Edits to a nanobody against a streptococcal flavin reductase like protein

The nanobody covers a mixed surface on the flavin reductase like domain-containing protein from Streptococcus. Hydrophobic side chains on strands and a proline in a helix lie among acidic residues, several of them in loops. All structures and binding outcomes here come from prediction rather than measurement.

Target sequence: MIGVVARENAAEQIKQYQKFTVNISDETSMLAMEQAGFISHQEKLERLGVHYEISERTQIPILDACPLVLDCRVDRIVEEDGICHIFAKILERLVAPELLDEKGHFKNQLFAPTYFMGDGYQRVYRYLDKRVDMKGSFIKKARKKDGKN

Starting nanobody: QVQLVESGGGLVQAGGSLRLSCAASGRTFSIIYMGWFRQAPGKEREFVAAINLGSGNTYYADSVKGRFTISRDNAKNTVYLQMNSLKPEDTAVYYCAASVSRLFELETGKRAKYWGQGTQVTVSS

Predicted starting complex, target first:
Amino acid sequence: MIGVVARENAAEQIKQYQKFTVNISDETSMLAMEQAGFISHQEKLERLGVHYEISERTQIPILDACPLVLDCRVDRIVEEDGICHIFAKILERLVAPELLDEKGHFKNQLFAPTYFMGDGYQRVYRYLDKRVDMKGSFIKKARKKDGKN
Amino acid sequence: QVQLVESGGGLVQAGGSLRLSCAASGRTFSIIYMGWFRQAPGKEREFVAAINLGSGNTYYADSVKGRFTISRDNAKNTVYLQMNSLKPEDTAVYYCAASVSRLFELETGKRAKYWGQGTQVTVSS
């Protein structure tokens, strides 16, 4: 599911075509992502020199610089309070080879997606902290403390 | 507006070595991946090797791993395929490919934008 402001061009295109792509960026693709956010069609991408190709499934531009793209088909749209809530099926996942191991498993430690995070005062991009905790490690630590008592 | 030119193909005996080159010219600054595919008569084109020109990361088909090495010379916009311990089943036309997409599909060559004319490699028994 994604939410799109109902009066924006993206919402109108999704309603018309019933298909869309989700372009997930990392830091290296952010220039292309910010440029695409100001551009609604193929002609503008070519004018700005942003590299793209057309998805065979959706006929919508995908950005060549992005490490992950989801090719989606709309199942239903719920419009409420000026937002279109778009529920969709993922038809295909396009993944940069550097994010996959030899068995086709996702290299979680190399995936650093960009998050737009803002409050009333800051409009910033953030990235995941590289710290990790294994599942169950917090319970394991607590058991060790009890065992010492 | 990128042209790819392969060279270095030929006839070689089993167990021998060859080095293929692929020189890129034109608007090469947008190329993210370069690689090699091969097609034997009556068979589908198959992936051999690829390299990310920025990071230097390399990728190999299982059938060539340990025998073939892909490398790059970014100053010359050229990639090389060093083929050692050649086998008769390596006989094919070898094609250079280039992608401007980070989403280049290694196994199929999908999203490769540019292809060379191919160079014949023949390995005799």
């Amino acid at each position: 599911m994604i939410g799109v402001v109902a009066r924006e061009n993206a919402a109108e295109q999704i309603k018309q075509y019933q298909k869309f792509t989700v372009n997930i960026s990392d830091e290296t693709s952010m220039l292309a992502m910010e440029q695409a956010g100001f551009i609604s069609h193929q002609e503008k991408l070519e004018r700005l020199g942003v590299h793209y190709e057309i998805s065979e499934r959706t006929q919508i531009p995908i950005l060549d610089a992005c490490p992950l793209v989801l090719d989606c088909r709309v199942d239903r749209i719920v419009e409420e309070d000026g937002i279109c809530h778009i529920f969709a099926k993922i038809l295909e996942r396009l993944v940069a080879p550097e994010l996959l191991d030899e068995k086709g498993h996702f290299k979680n430690q190399l995936f650093a997606p960009t998050y737009f995070m803002g409050d009333g005062y800051q409009r910033v991009y953030r990235y995941l902290d590289k710290r990790v905790d294994m599942k169950g490690s917090f319970i394991k630590k607590a058991r060790k403390k009890d065992g010492k008592n | 507006q990128v042209q790819l030119v392969e060279s270095g193909g030929g006839l070689v005996q089993a167990g021998g070595s060859l080095r293929l080159s692929c020189a890129a010219s034109g608007r090469t600054f947008s190329i993210i991946y370069m690689g090699w595919f091969r097609q034997a008569p009556g068979k589908e084109r198959e992936f051999v090797a690829a390299i990310n020109l920025g990071s230097g990361n390399t990728y190999y088909a299982d059938s060539v791993k340990g025998r073939f090495t892909i490398s790059r010379d970014n100053a010359k916009n050229t990639v090389y395929l060093q083929m050692n311990s050649l086998k008769p089943e390596d006989t094919a036309v070898y094609y250079c490919a280039a992608s401007v997409s980070r989403l280049f599909e290694l196994e199929t060559g999908k999203r490769a934008k540019y292809w060379g004319q191919g160079t014949q490699v023949t390995v005799s028994s």

Residues are numbered sequentially along each chain, not by an antibody scheme. At the start, binder CDR3 supplies most contacts: R102 forms salt bridges with target D26 and E98, and L103 lies against target P67, V69, L94 and V95. Binder Y33, Y59 and L106 rest on target P97. Each candidate is made from, and compared with, the best design so far.

Candidate 1. For predicted binding, E105→N is inconsequential. Binder E105, in CDR3, sits close to the like charge of target E92, whereas the neutral asparagine makes no steady contact. Removing a repulsion without adding an interaction apparently gains little in this pose, and the edit is not kept.

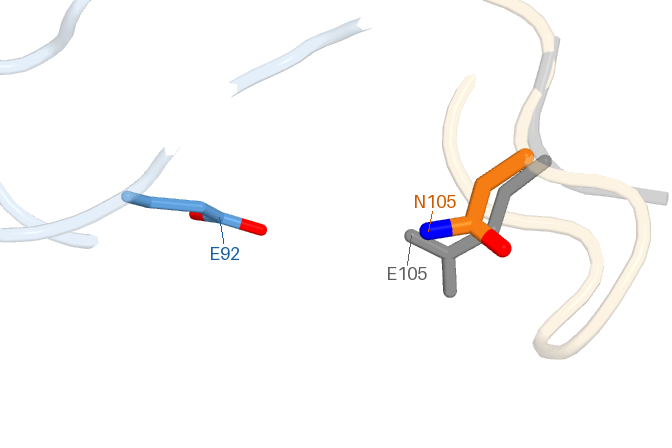
E105→N beside target E92, with the old side chain gray, the new one orange and target residues blue. Dashes in these pictures mark polar contacts in a single prediction; only those that persist from model to model count as bonds in the text.

Candidate 2. With S30→I, R102→S and L103→Y, predicted binding deteriorates sharply. No reliable pose emerges. Binder S30, in CDR1, only grazes target H51, but R102 has its salt bridges and hydrogen bonds to target T28 and the A65 backbone. Serine cannot match that reach or charge, and tyrosine may be too large for the hydrophobic site of L103. Either could explain the loss.

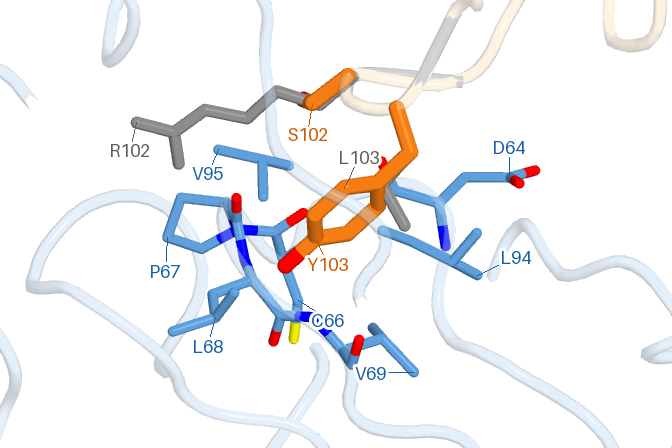
R102→S and L103→Y laid onto the earlier pose, with target D64, P67, V69, L94 and V95.

Candidate 3. The binder bearing S30→M, V100→I and F104→W is predicted to hold the target less well than the best design so far. M30 now packs against target H51. In CDR3, I100 brushes target E53 as well as D64, and W104 is as marginal at target P97 as the phenylalanine. These small changes in contact do not explain the decline.

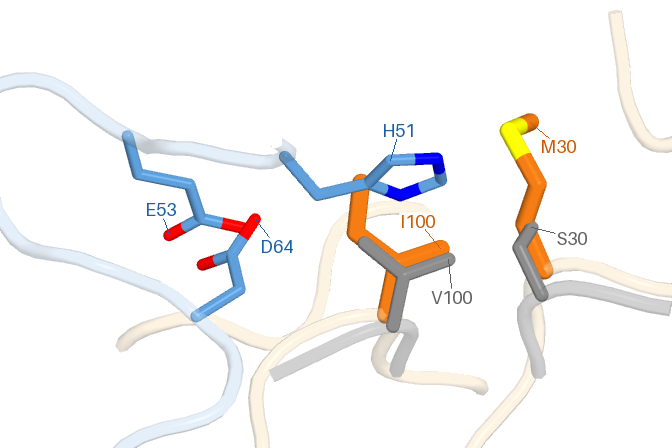
V100→I and S30→M with target H51, E53 and D64.

Candidate 4. The expected effect of S30→Y, R102→H and L106→Y on affinity is strongly detrimental. The complex cannot be placed with confidence. Histidine is shorter than arginine and mostly neutral, so it probably cannot bridge to target D26 and E98. The tyrosines also add bulk where binder S30 approaches target H51 and L106 meets target P97.

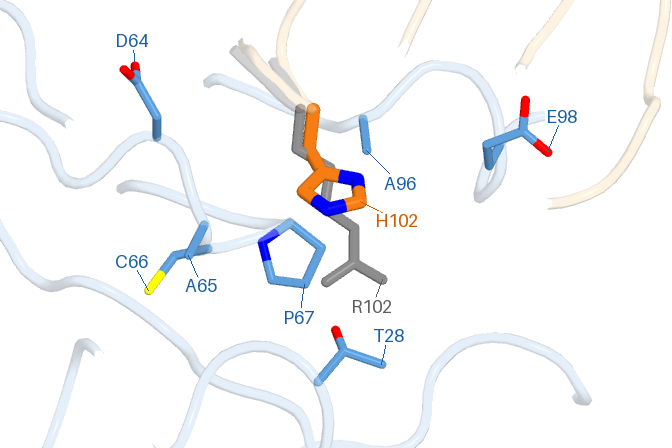
R102→H with target T28, D64, A65, P67 and E98.

Candidate 5. Compared with the best design so far, S30→L, N57→H and R102→V give far worse predicted binding. There is no dependable pose. Binder N57, in CDR2, has only a glancing contact with target E98, and S30 is similarly peripheral. The likeliest cause is valine at 102, which offers the surrounding acids neither charge nor side-chain hydrogen bonds.

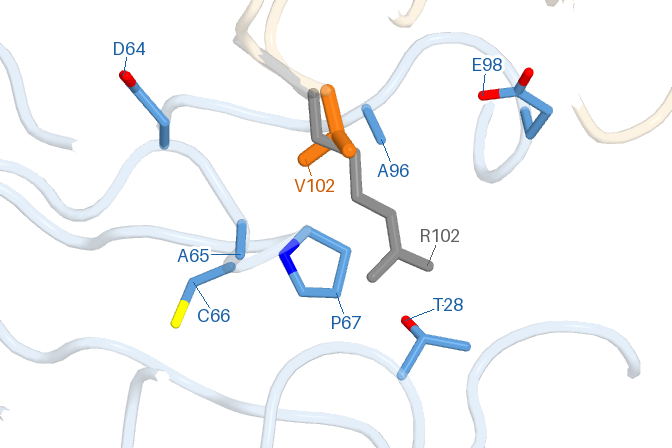
R102→V with target T28, D64, A65, P67 and E98.

Candidate 6. For predicted binding, Y59→F, S101→M and R102→N are very harmful. No credible complex results. Phenylalanine retains the CDR2 ring that rests on target P97, while methionine puts a long nonpolar chain where S101 meets target D64. Asparagine is polar but short and uncharged. The repeated losses suggest a need for arginine at 102, although that position is never edited alone.

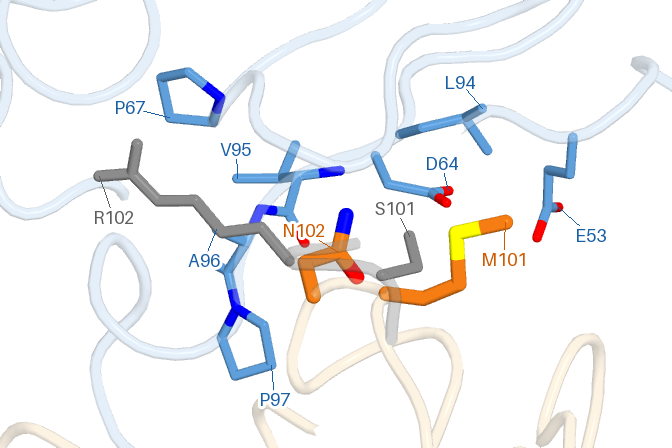
R102→N and S101→M laid onto the earlier pose, with target E53, D64, P67 and P97.

Candidate 7. With S30→A, Y33→N and F104→V, modelled binding falls steeply. The pose becomes uncertain. Binder Y33, in CDR1, packs against target P97 and hydrogen-bonds to E98, and asparagine is probably too short to do both. S30 and F104 have only faint target contacts, though the phenylalanine ring might also support the shape of CDR3.

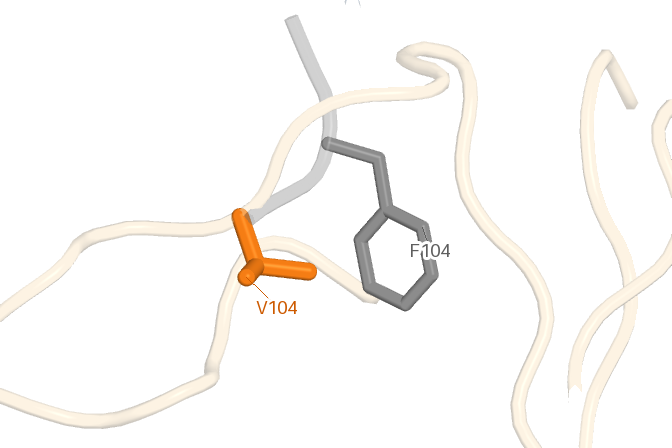
F104→V laid onto the earlier pose, with no target residue close enough to be drawn.

Candidate 8. The binder bearing R111→Y is predicted to hold the target far less well than the best design so far. This edit alone leaves no trustworthy pose. Binder R111, in CDR3, only packs against target E53, so its contacts understate the effect. A flexible, positive side chain plausibly suits this acidic region better than a rigid, neutral ring.

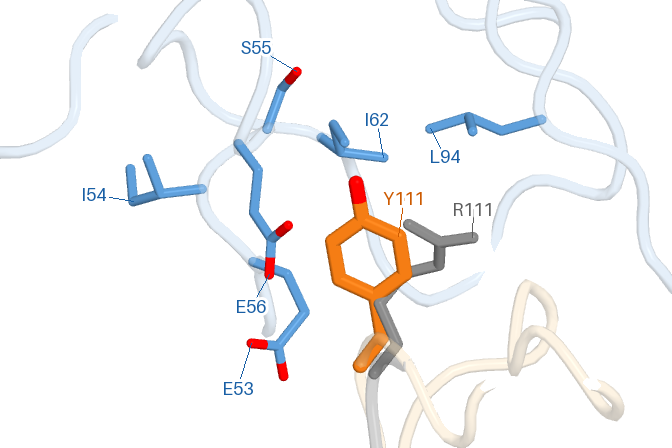
R111→Y with target E53, E56, I62 and L94.

Candidate 9. The expected effect of F29→L, Y59→T and S101→G on affinity is severely detrimental. The nanobody finds no well-defined placement. Threonine removes the ring lying on target P97, and glycine removes the side chain next to target D64 and may loosen CDR3. Binder F29, in CDR1, has no consistent target contact. The shares of the loss cannot be separated.

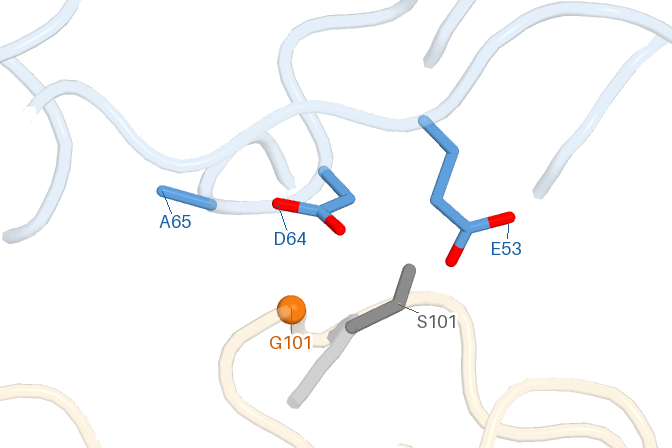
S101→G with target E53, D64 and A65.

Candidate 10. Against the best design so far, F104→W, E107→Y and K110→I give better predicted binding. The pose shifts. W104 packs against target P97, which F104 only skims, and its backbone hydrogen-bonds to that of target V95. Y107 lightly touches target R93, where E107 has no steady contact, and I110 gives up the lysine's salt bridge to target E56.

Elsewhere, binder S101 gains a hydrogen bond to target E53, and L103 adds packing on target D64 and A96. Binder Y33 loses its bond to target E98, and R102 lets go of target D26 and T28. Closer seating of CDR3 along the target strand may outweigh these losses. Tryptophan also appears in candidate 3, so it cannot be credited alone. All three edits are carried forward.

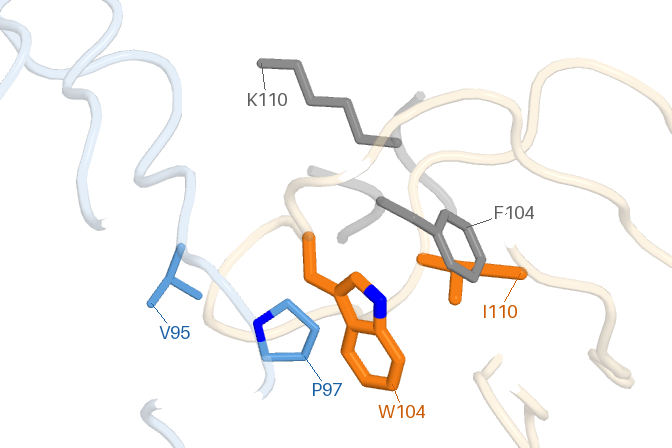
F104→W and K110→I with target V95 and P97, the old binder laid onto the new pose.

Candidate 11. For predicted binding, Y59→V, W104→G and Y107→K are highly damaging. No convincing pose remains. The first two edits remove rings that cover target P97, and glycine may also destabilize the backbone pairing with target V95. Lysine at 107 would bring a positive charge near target R93. Any of these could contribute.

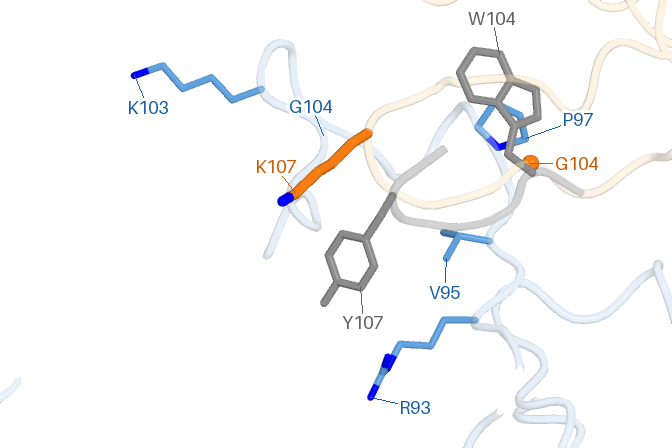
W104→G and Y107→K with target R93, V95 and P97.

Candidate 12. With F29→S, E105→N and L106→I, predicted binding improves. In the shifted pose, binder E105 presses against target E92, and N105 turns that repulsion into a hydrogen bond. I106 keeps the leucine's backbone bond to target R93 and its packing on R93 and V95, but loses target L100. Binder Y107 now packs on R93, while position 29 still has no steady contact. Asparagine is a plausible contributor, despite making no difference in the earlier pose of candidate 1. All three edits are kept.

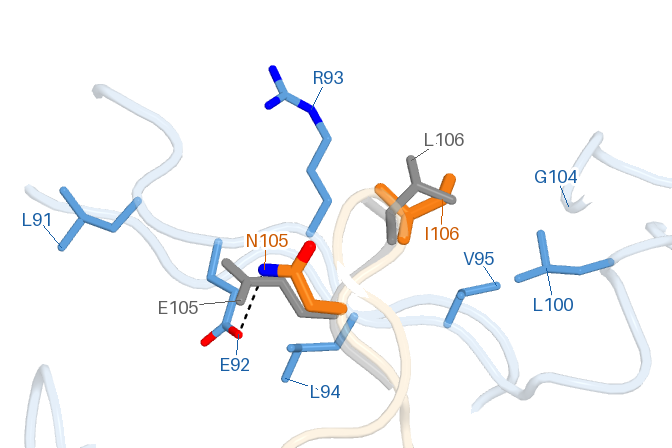
L106→I and E105→N with target E92, R93, V95 and L100.

Candidate 13. The binder bearing S55→D, W104→F and I106→L is predicted to hold the target about as well as the best design so far. Neither residue at 55, in CDR2, makes a lasting contact. F104 and L106 preserve the packing and the backbone bonds to target V95 and R93. Binder R102 trades packing on target H51 for a salt bridge to E98 and a bond to the D64 backbone. Positions 104 and 106 thus appear to tolerate similar side chains. The edits are not adopted.

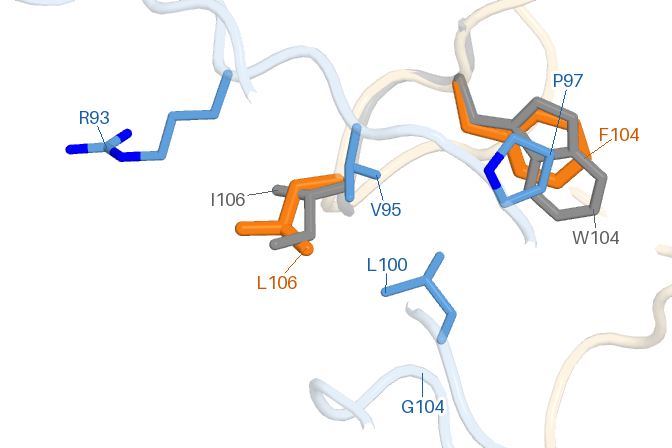
I106→L and W104→F with target R93, V95 and P97.

Candidate 14. The expected effect of R102→I, Y107→F and R111→K on affinity is detrimental. Binder R102 hydrogen-bonds to target H51 and packs on H51 and D64, whereas isoleucine only brushes target E53, D64 and P97. F107 preserves the packing on target R93. K111 still pairs with target E92 and lies on L94, but loses the salt bridge to E53. The broad, charged tip of arginine probably reaches polar partners that these replacements cannot.

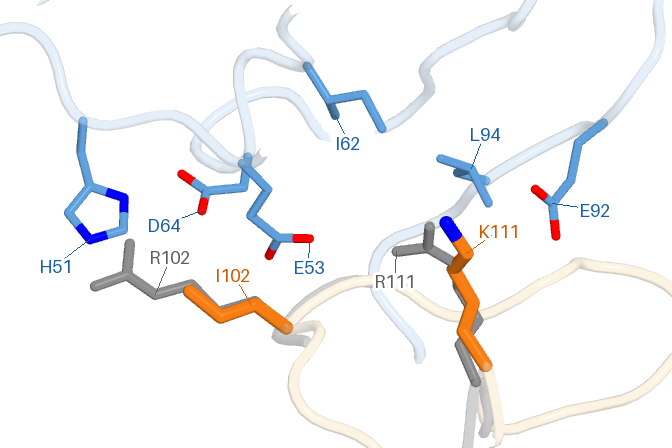
R111→K and R102→I with target H51, E53, D64, E92 and L94.

Candidate 15. Relative to the best design so far, G109→R gives better predicted binding. The CDR3 glycine has no stable contact, while arginine hydrogen-bonds to the backbone of target E102. Binder framework residue D62 also comes to pack on E102. The gain belongs to this single edit, probably because a long hydrogen-bond donor secures a target loop beyond the reach of glycine. It is carried forward.

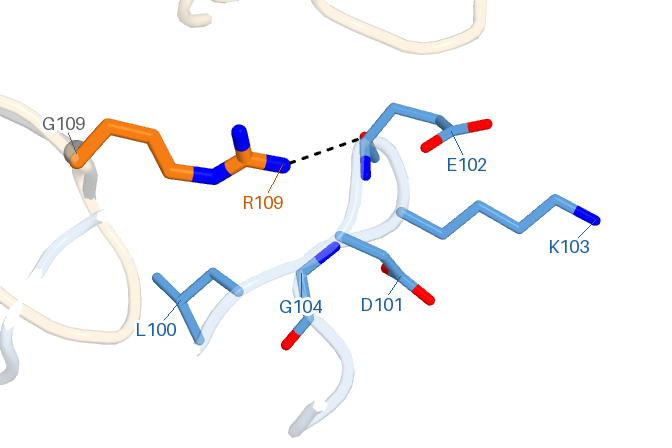
G109→R with target D101, E102, K103 and G104.

Candidate 16. For predicted binding, R102→G, L103→R and N105→G are very harmful. The pose can no longer be assigned reliably. The glycines remove the side chains that bond to target H51 and E92, and may make CDR3 too flexible. Arginine at 103 would put a charge against target V69, L94, V95 and A96, a largely nonpolar site.

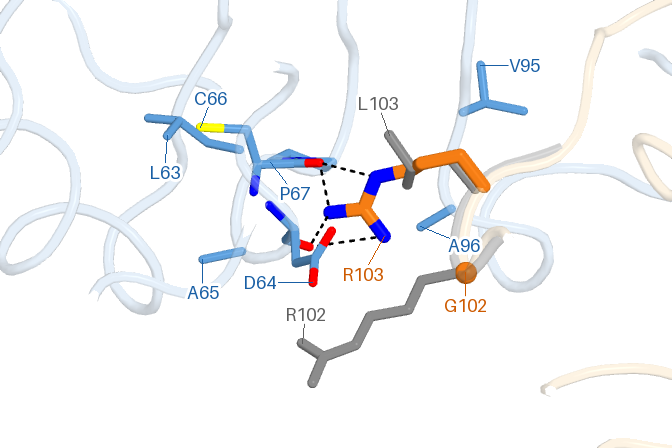
L103→R and R102→G with target D64, P67, V95 and A96.

Candidate 17. With L103→K, W104→M and I106→Y, predicted binding deteriorates greatly. K103 packs on target I62 and L94 and hydrogen-bonds to the backbone of L63, D64 and C66, but abandons the leucine's packing on D64, V69, V95 and A96. M104 and Y106 keep their predecessors' contacts and add target L100 and F106, respectively. Binder R109 reaches target G104, while Y59 leaves target P97 and D62 leaves target E102 and K103. The new contacts probably fail to repay the lost packing and the cost of burying a charge.

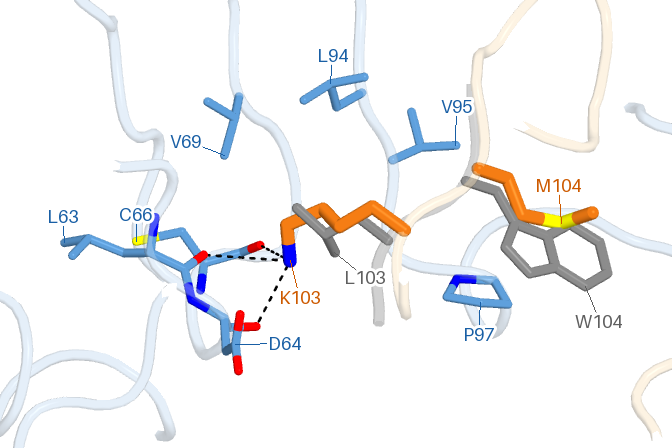
L103→K and W104→M with target L63, D64, C66, V69, V95 and P97.

The best design overall is candidate 15, which carries F29→S, F104→W, E105→N, L106→I, E107→Y, G109→R and K110→I. Its modelled interface is confident, and its predicted binding is far better than that of the start.

Final nanobody: QVQLVESGGGLVQAGGSLRLSCAASGRTSSIIYMGWFRQAPGKEREFVAAINLGSGNTYYADSVKGRFTISRDNAKNTVYLQMNSLKPEDTAVYYCAASVSRLWNIYTRIRAKYWGQGTQVTVSS

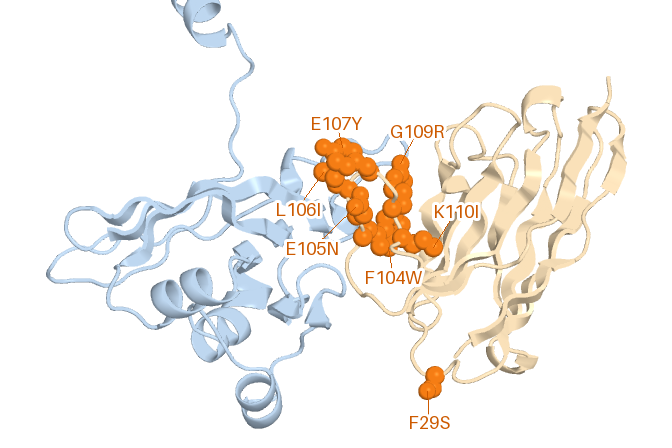
The final complex, with the target pale blue, the binder pale orange and side chains that differ from the start as orange spheres.

The predictions favor a CDR3 that lies along the target strand, with the backbones of binder 104 and 106 bonded to target V95 and R93. They favor leucine at 103 against target V69, L94, V95 and A96, an aromatic residue at 104 joining binder Y59 over target P97, and leucine or isoleucine at 106.

Around this hydrophobic center, the predictions favor arginine at binder 102 for target H51 and D64, at 109 for the target E102 backbone, and at 111 for target E53 and E92. Neutral polar S101 and N105 suit target E53 and E92, and binder K65 and K113 pair with target E102 and E56. They disfavor tyrosine at 111 and, on evidence from combined edits only, replacing R102, putting a charge or a large ring at 103, and removing the rings that cover target P97.